Client: I have two sequences to work from. The target is the NIL domain-containing protein from Francisella tularensis, possibly only one domain of it: CYHNTYPVVQLTFYGDKGKMPIIAEFSRQFNATASIIQANIETIQDQIVGLAICHITGERQDWENALRFLSNKDVNLKVLGYAT
The binder is a 93-residue minibinder, and this is its starting sequence: SVKIIVKALLEFLDILEENPEIPLIEHVKKHPEIANHARAFLEELGNQIMLSIKFMLTQIVAAGEPGHETPLYFTEELIEEARRYFKEKLKQL

Predicted structure:
Amino acid sequence: CYHNTYPVVQLTFYGDKGKMPIIAEFSRQFNATASIIQANIETIQDQIVGLAICHITGERQDWENALRFLSNKDVNLKVLGYAT
Amino acid sequence: SVKIIVKALLEFLDILEENPEIPLIEHVKKHPEIANHARAFLEELGNQIMLSIKFMLTQIVAAGEPGHETPLYFTEELIEEARRYFKEKLKQL
Repeated sequence: CYHNTYPVVQLTFYGDKGKMPIIAEFSRQFNATASIIQANIETIQDQIVGLAICHITGERQDWENALRFLSNKDVNLKVLGYAT
Repeated sequence: SVKIIVKALLEFLDILEENPEIPLIEHVKKHPEIANHARAFLEELGNQIMLSIKFMLTQIVAAGEPGHETPLYFTEELIEEARRYFKEKLKQL
């Protein structure tokens, strides 16, 4: 129902910064763009947790495939909204 | 007071949930005071705010600024998360 809008997602990475490159690889694999809106690094129960809020743009099929890929990785994905 | 701000934000979340087809910018135009409440909450609690809630509040503030016309819609999941967050804040006050 949100014509011409694209998902805004929060990604949560556990462990060291080695898992953050998945965002860079994302654009190459899915012909979709992830623009980082906000990012933070937190410590939760002595574990380093990376958080990023990204606006994912591109053709509908491409960003849908990208979301499916991210949901199947060891990355927690939460859709916060849709924006142009 | 923080109590008044939180109660206003909770009422606004109800409006968003009841009118999901209307973008944030139009809700804020109808309820312009909400941008001031969101700004005040951000200023009061700063970096203690969950990232997803901080995102929501910053977008409400931006929607109240002149010249911005970009549609944005929050998901039901985010709205419910924010409701839980603000209700918990009320219990602490």
Where on the target does the binder sit?

Consultant: It sits along a strand-rich face. The target's Val8, Gln10, Ile37, Gln38, Leu51, Ile53 and Lys78 to Ala83 lie in strands there, with Tyr2, Thr5 and Thr84 in nearby loops. The binder's helix 4 brings Leu51, Ser52 and Phe55 to the nonpolar part, its Tyr73 and Thr75 pair backbone to backbone with the target's Tyr82 and Leu80, and helix 5 lies near the target's Lys78 and Leu80. Every structure and every verdict on binding here is computed; nothing has been measured.

Client: Start with helix 4, and L51R with F55A. Binder Leu51 touches the target's Gln38, Leu51 and Ile53, while Phe55 rests against Val8, Ile53 and Leu80. What does the pair do?

Consultant: It ranks worse, so the parent sequence stays as it is. Arg51 makes only faint contact around the target's Gln10, Thr12, Tyr14, Ile44 and Leu51, and Ala55 keeps Leu80 alone. A likely reason is the loss of nonpolar surface at both positions, though the pair can't say which loss matters more.

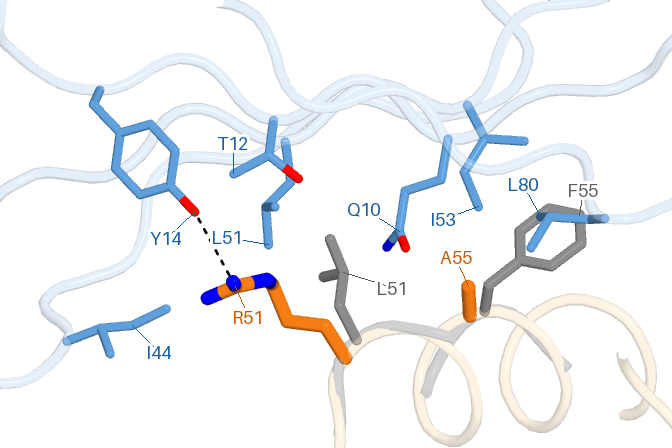
L51R and F55A near the target's Gln10, Leu51, Ile53 and Leu80, with old side chains gray, new ones orange and target residues blue. In every panel, a dashed line is a polar contact in that particular model; the text counts only contacts that most of the models share.

Client: What about L51I alone, at the same helix 4 position facing the target's Gln38, Leu51 and Ile53?

Consultant: Binding is predicted to stay about the same, and the parent sequence stands. Ile51 still meets the target's Leu51 and Ile53 but no longer Gln38. Both side chains are nonpolar and similar in size, which probably explains the small effect.

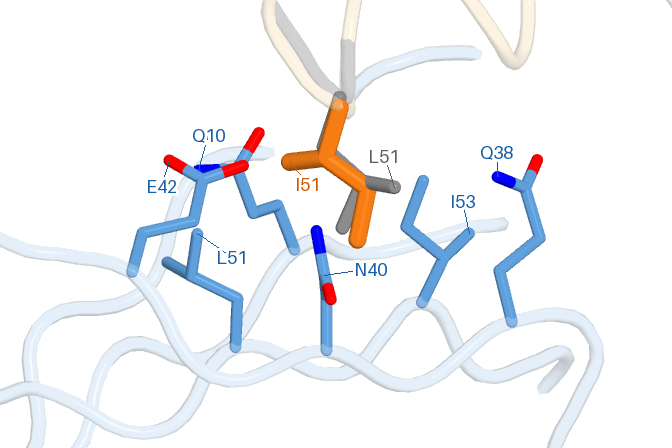
L51I beside the target's Gln38, Leu51 and Ile53.

Client: Now F55Q with F74Y. Phe55 is the helix 4 residue against Val8, Ile53 and Leu80. Phe74, in the binder's strand 1, only grazes the target's Leu80 and Gly81.

Consultant: This variant is strongly disfavored by the calculation, and neither change is kept. The model no longer places the binder reliably, so there are no new contacts to interpret. Polar glutamine is probably a poor match for that nonpolar patch, but F74Y came along with it and can't be cleared.

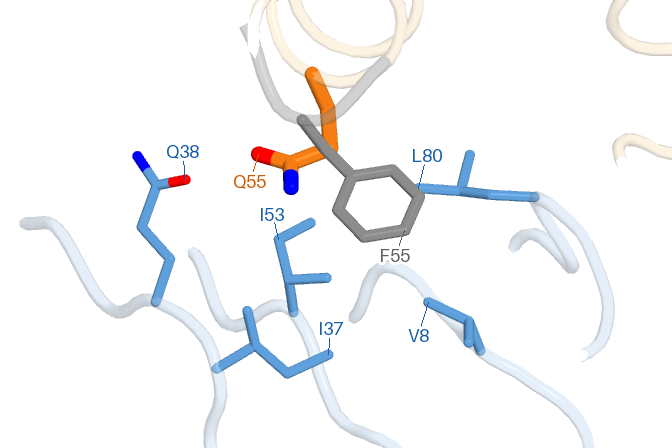
F55Q near the target's Val8, Ile37, Gln38, Ile53 and Leu80.

Client: Next, S52R with F55Y, both in helix 4. Ser52 has a backbone hydrogen bond to the target's Gln10 and touches Leu80; Phe55 has the contacts already described.

Consultant: Together they are predicted to boost binding, and both carry forward into the parent sequence. Tyr55 keeps Val8, Ile53 and Leu80 and adds the target's Ile37 and Gln38. Arg52 reaches Gln10, Lys78 and Leu80, although its positive charge sits near that of Lys78, and the salt bridge from binder Glu81 to Lys78 disappears. The wider contact may outweigh that cost, but the pair doesn't show which change helps.

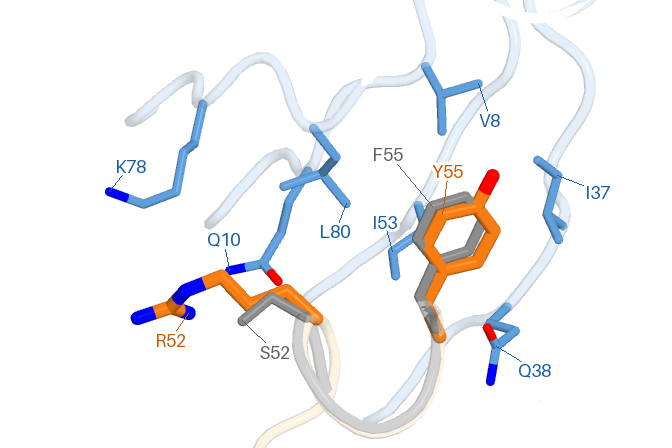
S52R and F55Y near the target's Val8, Gln10, Ile37, Gln38, Ile53, Lys78 and Leu80.

Client: On that new parent sequence, try Y73R with F74Y in strand 1. Tyr73 pairs through its backbone with the target's Tyr82, and its side chain hydrogen-bonds to the backbone of Cys1 and touches Cys1 and Thr5. Phe74 still only grazes Leu80 and Gly81.

Consultant: The pair is expected to hurt binding, so the parent sequence is unchanged. Arg73 keeps the backbone pairing and leans on Tyr82, but its contacts with the target's Cys1 and Thr5 are gone. Tyr74 grazes the same two residues as before. Losing the aromatic side chain at 73 is the likelier cause, though F74Y isn't tested apart from it.

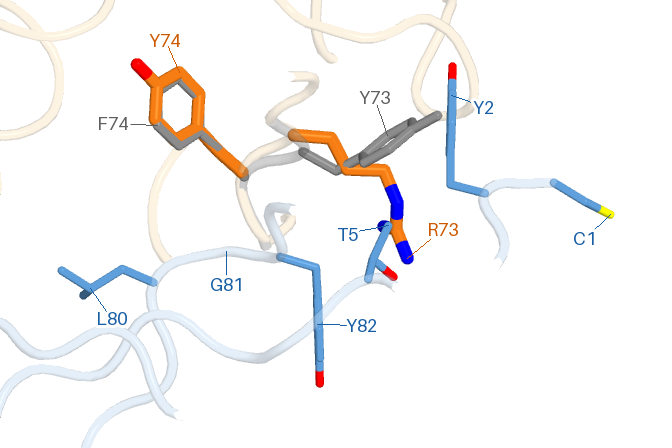
Y73R and F74Y near the target's Cys1, Tyr2, Thr5, Leu80, Gly81 and Tyr82.

Client: And L72R with Y73L? Leu72, also in strand 1, touches the target's Ala83, and Tyr73 has the role just described.

Consultant: That ranks far worse, and neither change is kept. Arg72 still touches Ala83, and Leu73 keeps its pairing with Tyr82 while meeting Tyr2. Gone are the side-chain hydrogen bond to Cys1, which leucine can't make, and the backbone pairing between binder Pro71 and the target's Thr84. These losses fit the direction, but they don't fully explain so large a drop.

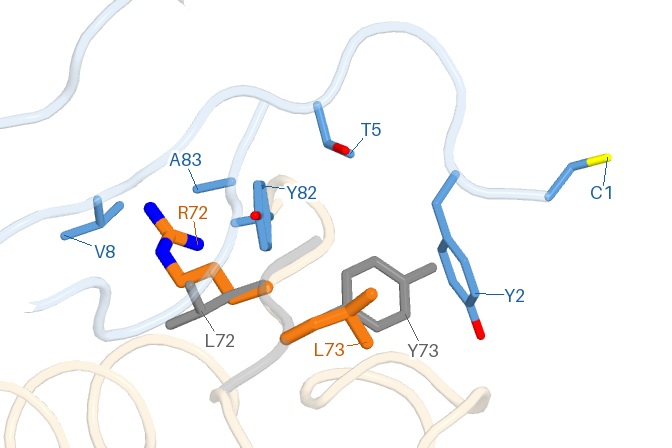
L72R and Y73L near the target's Cys1, Tyr2, Thr5, Val8, Tyr82 and Ala83.

Client: Consider I5D with P71E. Ile5 is in helix 1, with no lasting contact to the target. Pro71, in the loop before strand 1, pairs through its backbone with the target's Thr84 and touches it.

Consultant: Predicted binding falls sharply, and the parent sequence holds. The binder has no dependable placement in the model, so the contacts can't explain the result. Nor does the pair show which change is responsible.

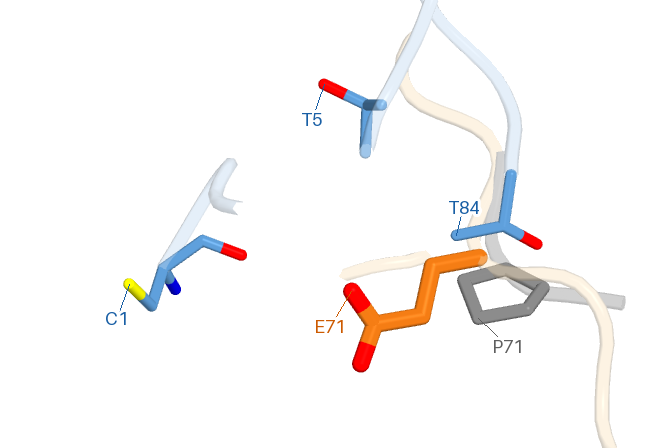
P71E near the target's Cys1, Thr5 and Thr84.

Client: Then Y55R with L72F. Tyr55 spans the target's Val8, Ile37, Gln38, Ile53 and Leu80, and Leu72 touches Ala83.

Consultant: The calculation strongly disfavors this one too, and both changes are dropped. Again the predicted placement can't be trusted. Putting a charge at 55, against mostly nonpolar residues, is a plausible cause, but L72F may share the blame.

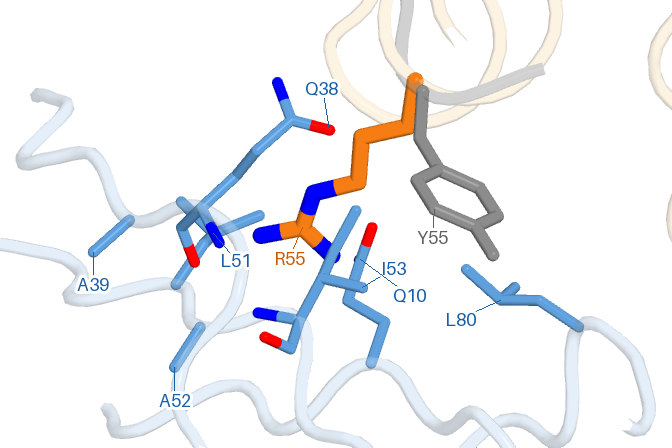
Y55R, laid onto the earlier design's pose, near the target's Gln10, Gln38, Leu51, Ile53 and Leu80.

Client: What if strand 1 takes L72K and F74H? That alters the contact with Ala83 and the light one with Leu80 and Gly81.

Consultant: It is expected to hurt binding badly, and the parent sequence remains. No reliable arrangement emerges at the interface. Lysine gives up the nonpolar character of Leu72 beside Ala83, which may matter, but the two changes can't be told apart.

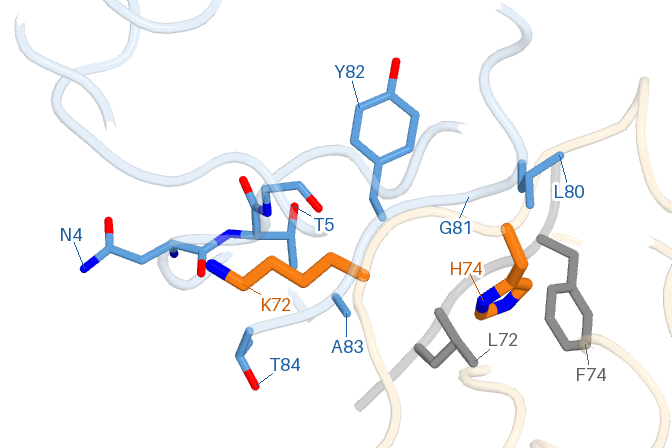
L72K and F74H, laid onto the earlier design's pose, near the target's Leu80, Gly81, Tyr82 and Ala83.

Client: E21L with L72F, then. Glu21 is a loop residue that just brushes the target's Cys1; Leu72 is the one on Ala83.

Consultant: This ranks far worse, so neither is adopted. The model can't settle on a placement. Phenylalanine is nonpolar like leucine but bulkier, so size could be the difficulty at 72. That is only a guess, since L72F has not been tried alone.

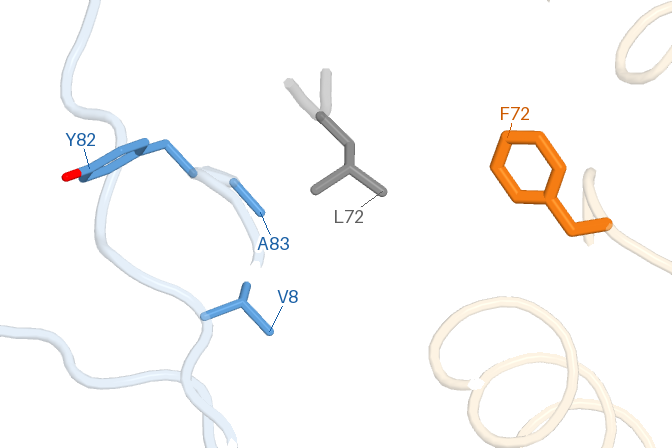
L72F, laid onto the earlier design's pose, near the target's Val8, Tyr82 and Ala83.

Client: Back in helix 4, R52G with Y55R. Arg52 touches the target's Gln10, Lys78 and Leu80, and Tyr55 covers the nonpolar patch beside it.

Consultant: Binding is predicted to diminish greatly, and the parent sequence stays put. Once more, no trustworthy interface is left to read. Glycine has no side chain to make Arg52's contacts, and arginine at 55 swaps an aromatic ring for a charge; either or both could be at fault.

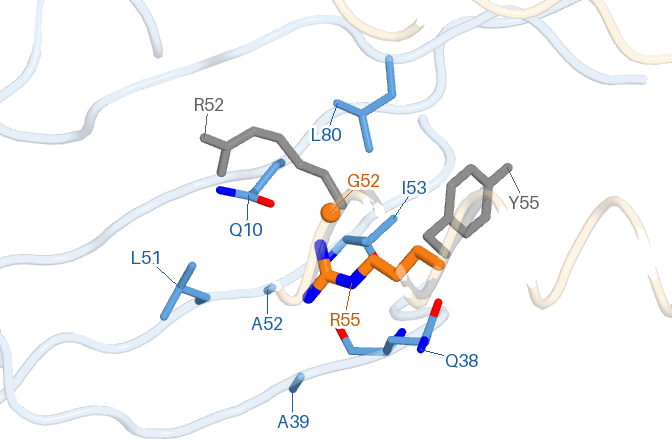
R52G and Y55R, laid onto the earlier design's pose, near the target's Gln10, Gln38, Leu51, Ile53 and Leu80.

Client: Now P71E by itself, at the loop position paired with the target's Thr84.

Consultant: Alone, it is favored by the calculation, and Glu71 joins the parent sequence. The pairing with Thr84 remains, and residue 71 gains a further backbone hydrogen bond to it. Proline's backbone is less able to hydrogen-bond than other residues', which may be the reason. The result also points back to I5D as what spoiled the earlier pair, alone or in combination.

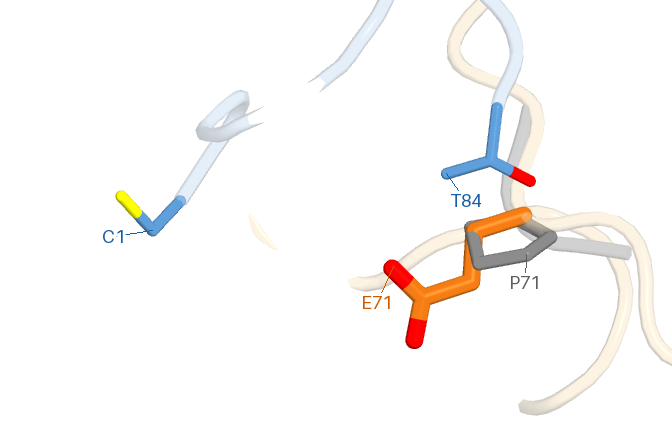
P71E near the target's Cys1 and Thr84.

Client: With Glu71 in place, take L51A with E71K. Leu51 now touches the target's Leu51 and Ile53; Glu71 has its two backbone bonds to Thr84 and side-chain contact there.

Consultant: The ranking hardly moves, so the parent sequence is kept. Ala51 still touches the target's Leu51 and gains a backbone hydrogen bond to Gln38. Lys71 keeps both backbone bonds but not the side-chain contact, and binder Glu77 forms a salt bridge with Lys78. Small gains and losses may simply cancel.

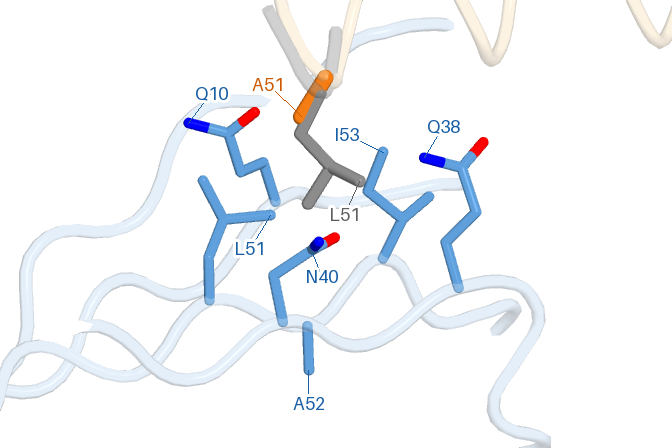
L51A near the target's Gln38, Leu51, Ala52 and Ile53.

Client: K54E with T70L? Lys54, in helix 4, skims the target's Gln38, and Thr70, in the loop, skims Ala83 and Thr84.

Consultant: No real change is predicted, and neither is adopted. Glu54 skims Gln38 just as lysine did, and Leu70 keeps only a slight touch on Thr84. With so little contact before or after, a flat result is unsurprising.

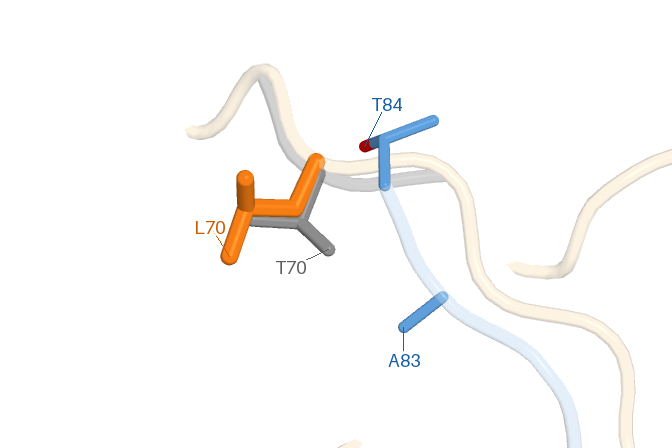
T70L near the target's Ala83 and Thr84.

Client: R52S with E71I, then, which alters the contacts with Gln10, Lys78 and Leu80 and the side chain beside Thr84.

Consultant: The variant is expected to bind about as well as the parent sequence, which stands. Ser52 has a backbone hydrogen bond to Gln10 and touches Leu80, while binder Glu81 regains its salt bridge with Lys78. Ile71 keeps the backbone bonds and contact with Thr84. Removing the positive charge near Lys78 may offset the contact lost with Arg52.

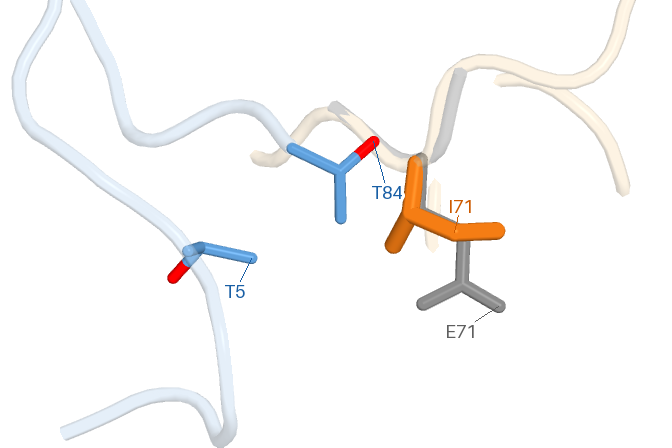
E71I near the target's Thr5 and Thr84.

Client: And Y55F alone, against the target's Val8, Ile37, Gln38, Ile53 and Leu80?

Consultant: Essentially level, so Tyr55 stays. Phe55 touches the same five residues, and Arg52 gains a hydrogen bond to Gln10. The aromatic ring seems to matter more here than the tyrosine hydroxyl.

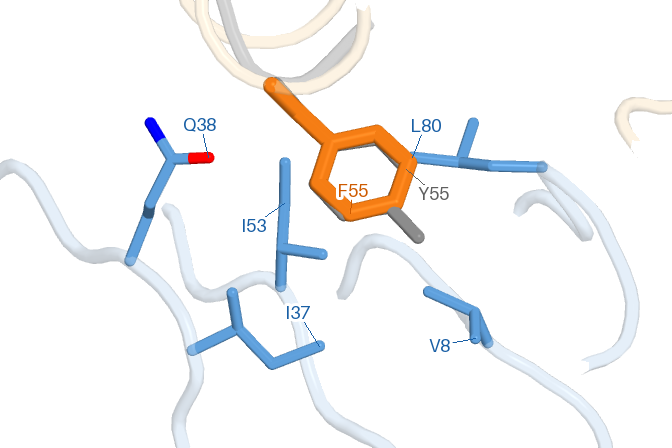
Y55F near the target's Val8, Ile37, Gln38, Ile53 and Leu80.

Client: Then K7R with L78F. Lys7 is in helix 1, without lasting target contact, and Leu78, in helix 5, touches the target's Leu80.

Consultant: This pair ranks better, and both changes enter the parent sequence. Phe78 still rests on Leu80, while Arg7 remains clear of the target. The side chain of binder Thr75 loses its hydrogen bond to the backbone of Leu80. A larger nonpolar side chain against Leu80 may help, but K7R came with it, and the contact list alone doesn't explain the gain.

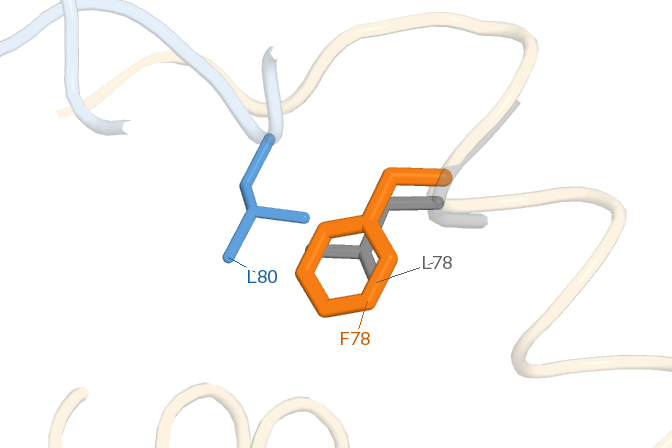
L78F near the target's Leu80.

Client: So where does the parent sequence end up?

Consultant: It is the best of all the variants, carrying K7R, S52R, F55Y, P71E and L78F, and it is predicted to bind far better than the start. The modelled interface is a confident one. The final sequence is: SVKIIVRALLEFLDILEENPEIPLIEHVKKHPEIANHARAFLEELGNQIMLRIKYMLTQIVAAGEPGHETELYFTEEFIEEARRYFKEKLKQL

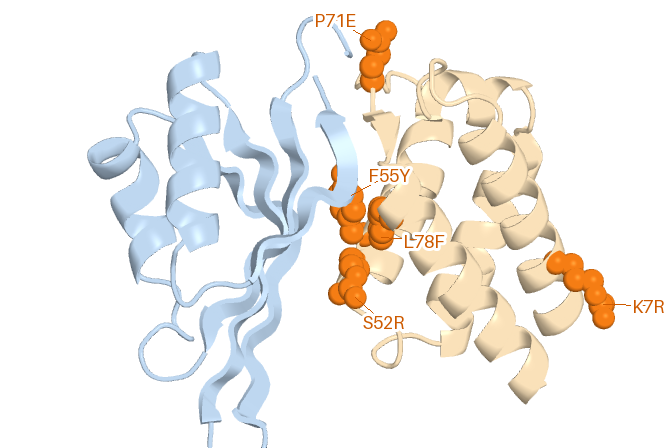
The whole final complex, with the target in pale blue, the binder in pale orange, and the side chains that differ from the start as orange spheres.

Client: What does this target want from a binder?

Consultant: The predictions favor an aromatic residue at binder position 55, over the target's Val8, Ile37, Ile53 and Leu80. Phenylalanine and tyrosine do equally well there on the later parent sequence, while alanine, glutamine and arginine appear only in losing pairs. Position 51 is more forgiving: isoleucine is neutral alone and alanine is neutral alongside E71K, but arginine comes with a loss. A modest nonpolar residue suits it.

In strand 1, the predictions favor keeping Leu72 beside Ala83 and Tyr73 near Tyr2 and Thr5. Every replacement tried at either position ranks worse, though always in company. At 71, the backbone bonds to Thr84 seem to count most: glutamate beats proline, while lysine and isoleucine hold level in pairs. At 78, a nonpolar side chain over Leu80 is favored, with phenylalanine promising but not isolated from K7R.

Position 52 is flexible, since arginine and serine rank alike when E71I accompanies the serine. Near the target's Lys78, acidic binder residues such as Glu77 and Glu81 can form salt bridges, but the ranking doesn't depend on them consistently. What the predictions advise against is a charged or polar side chain at 55, the loss of Tyr73, and an acidic residue at position 5, even though that last position doesn't touch the target.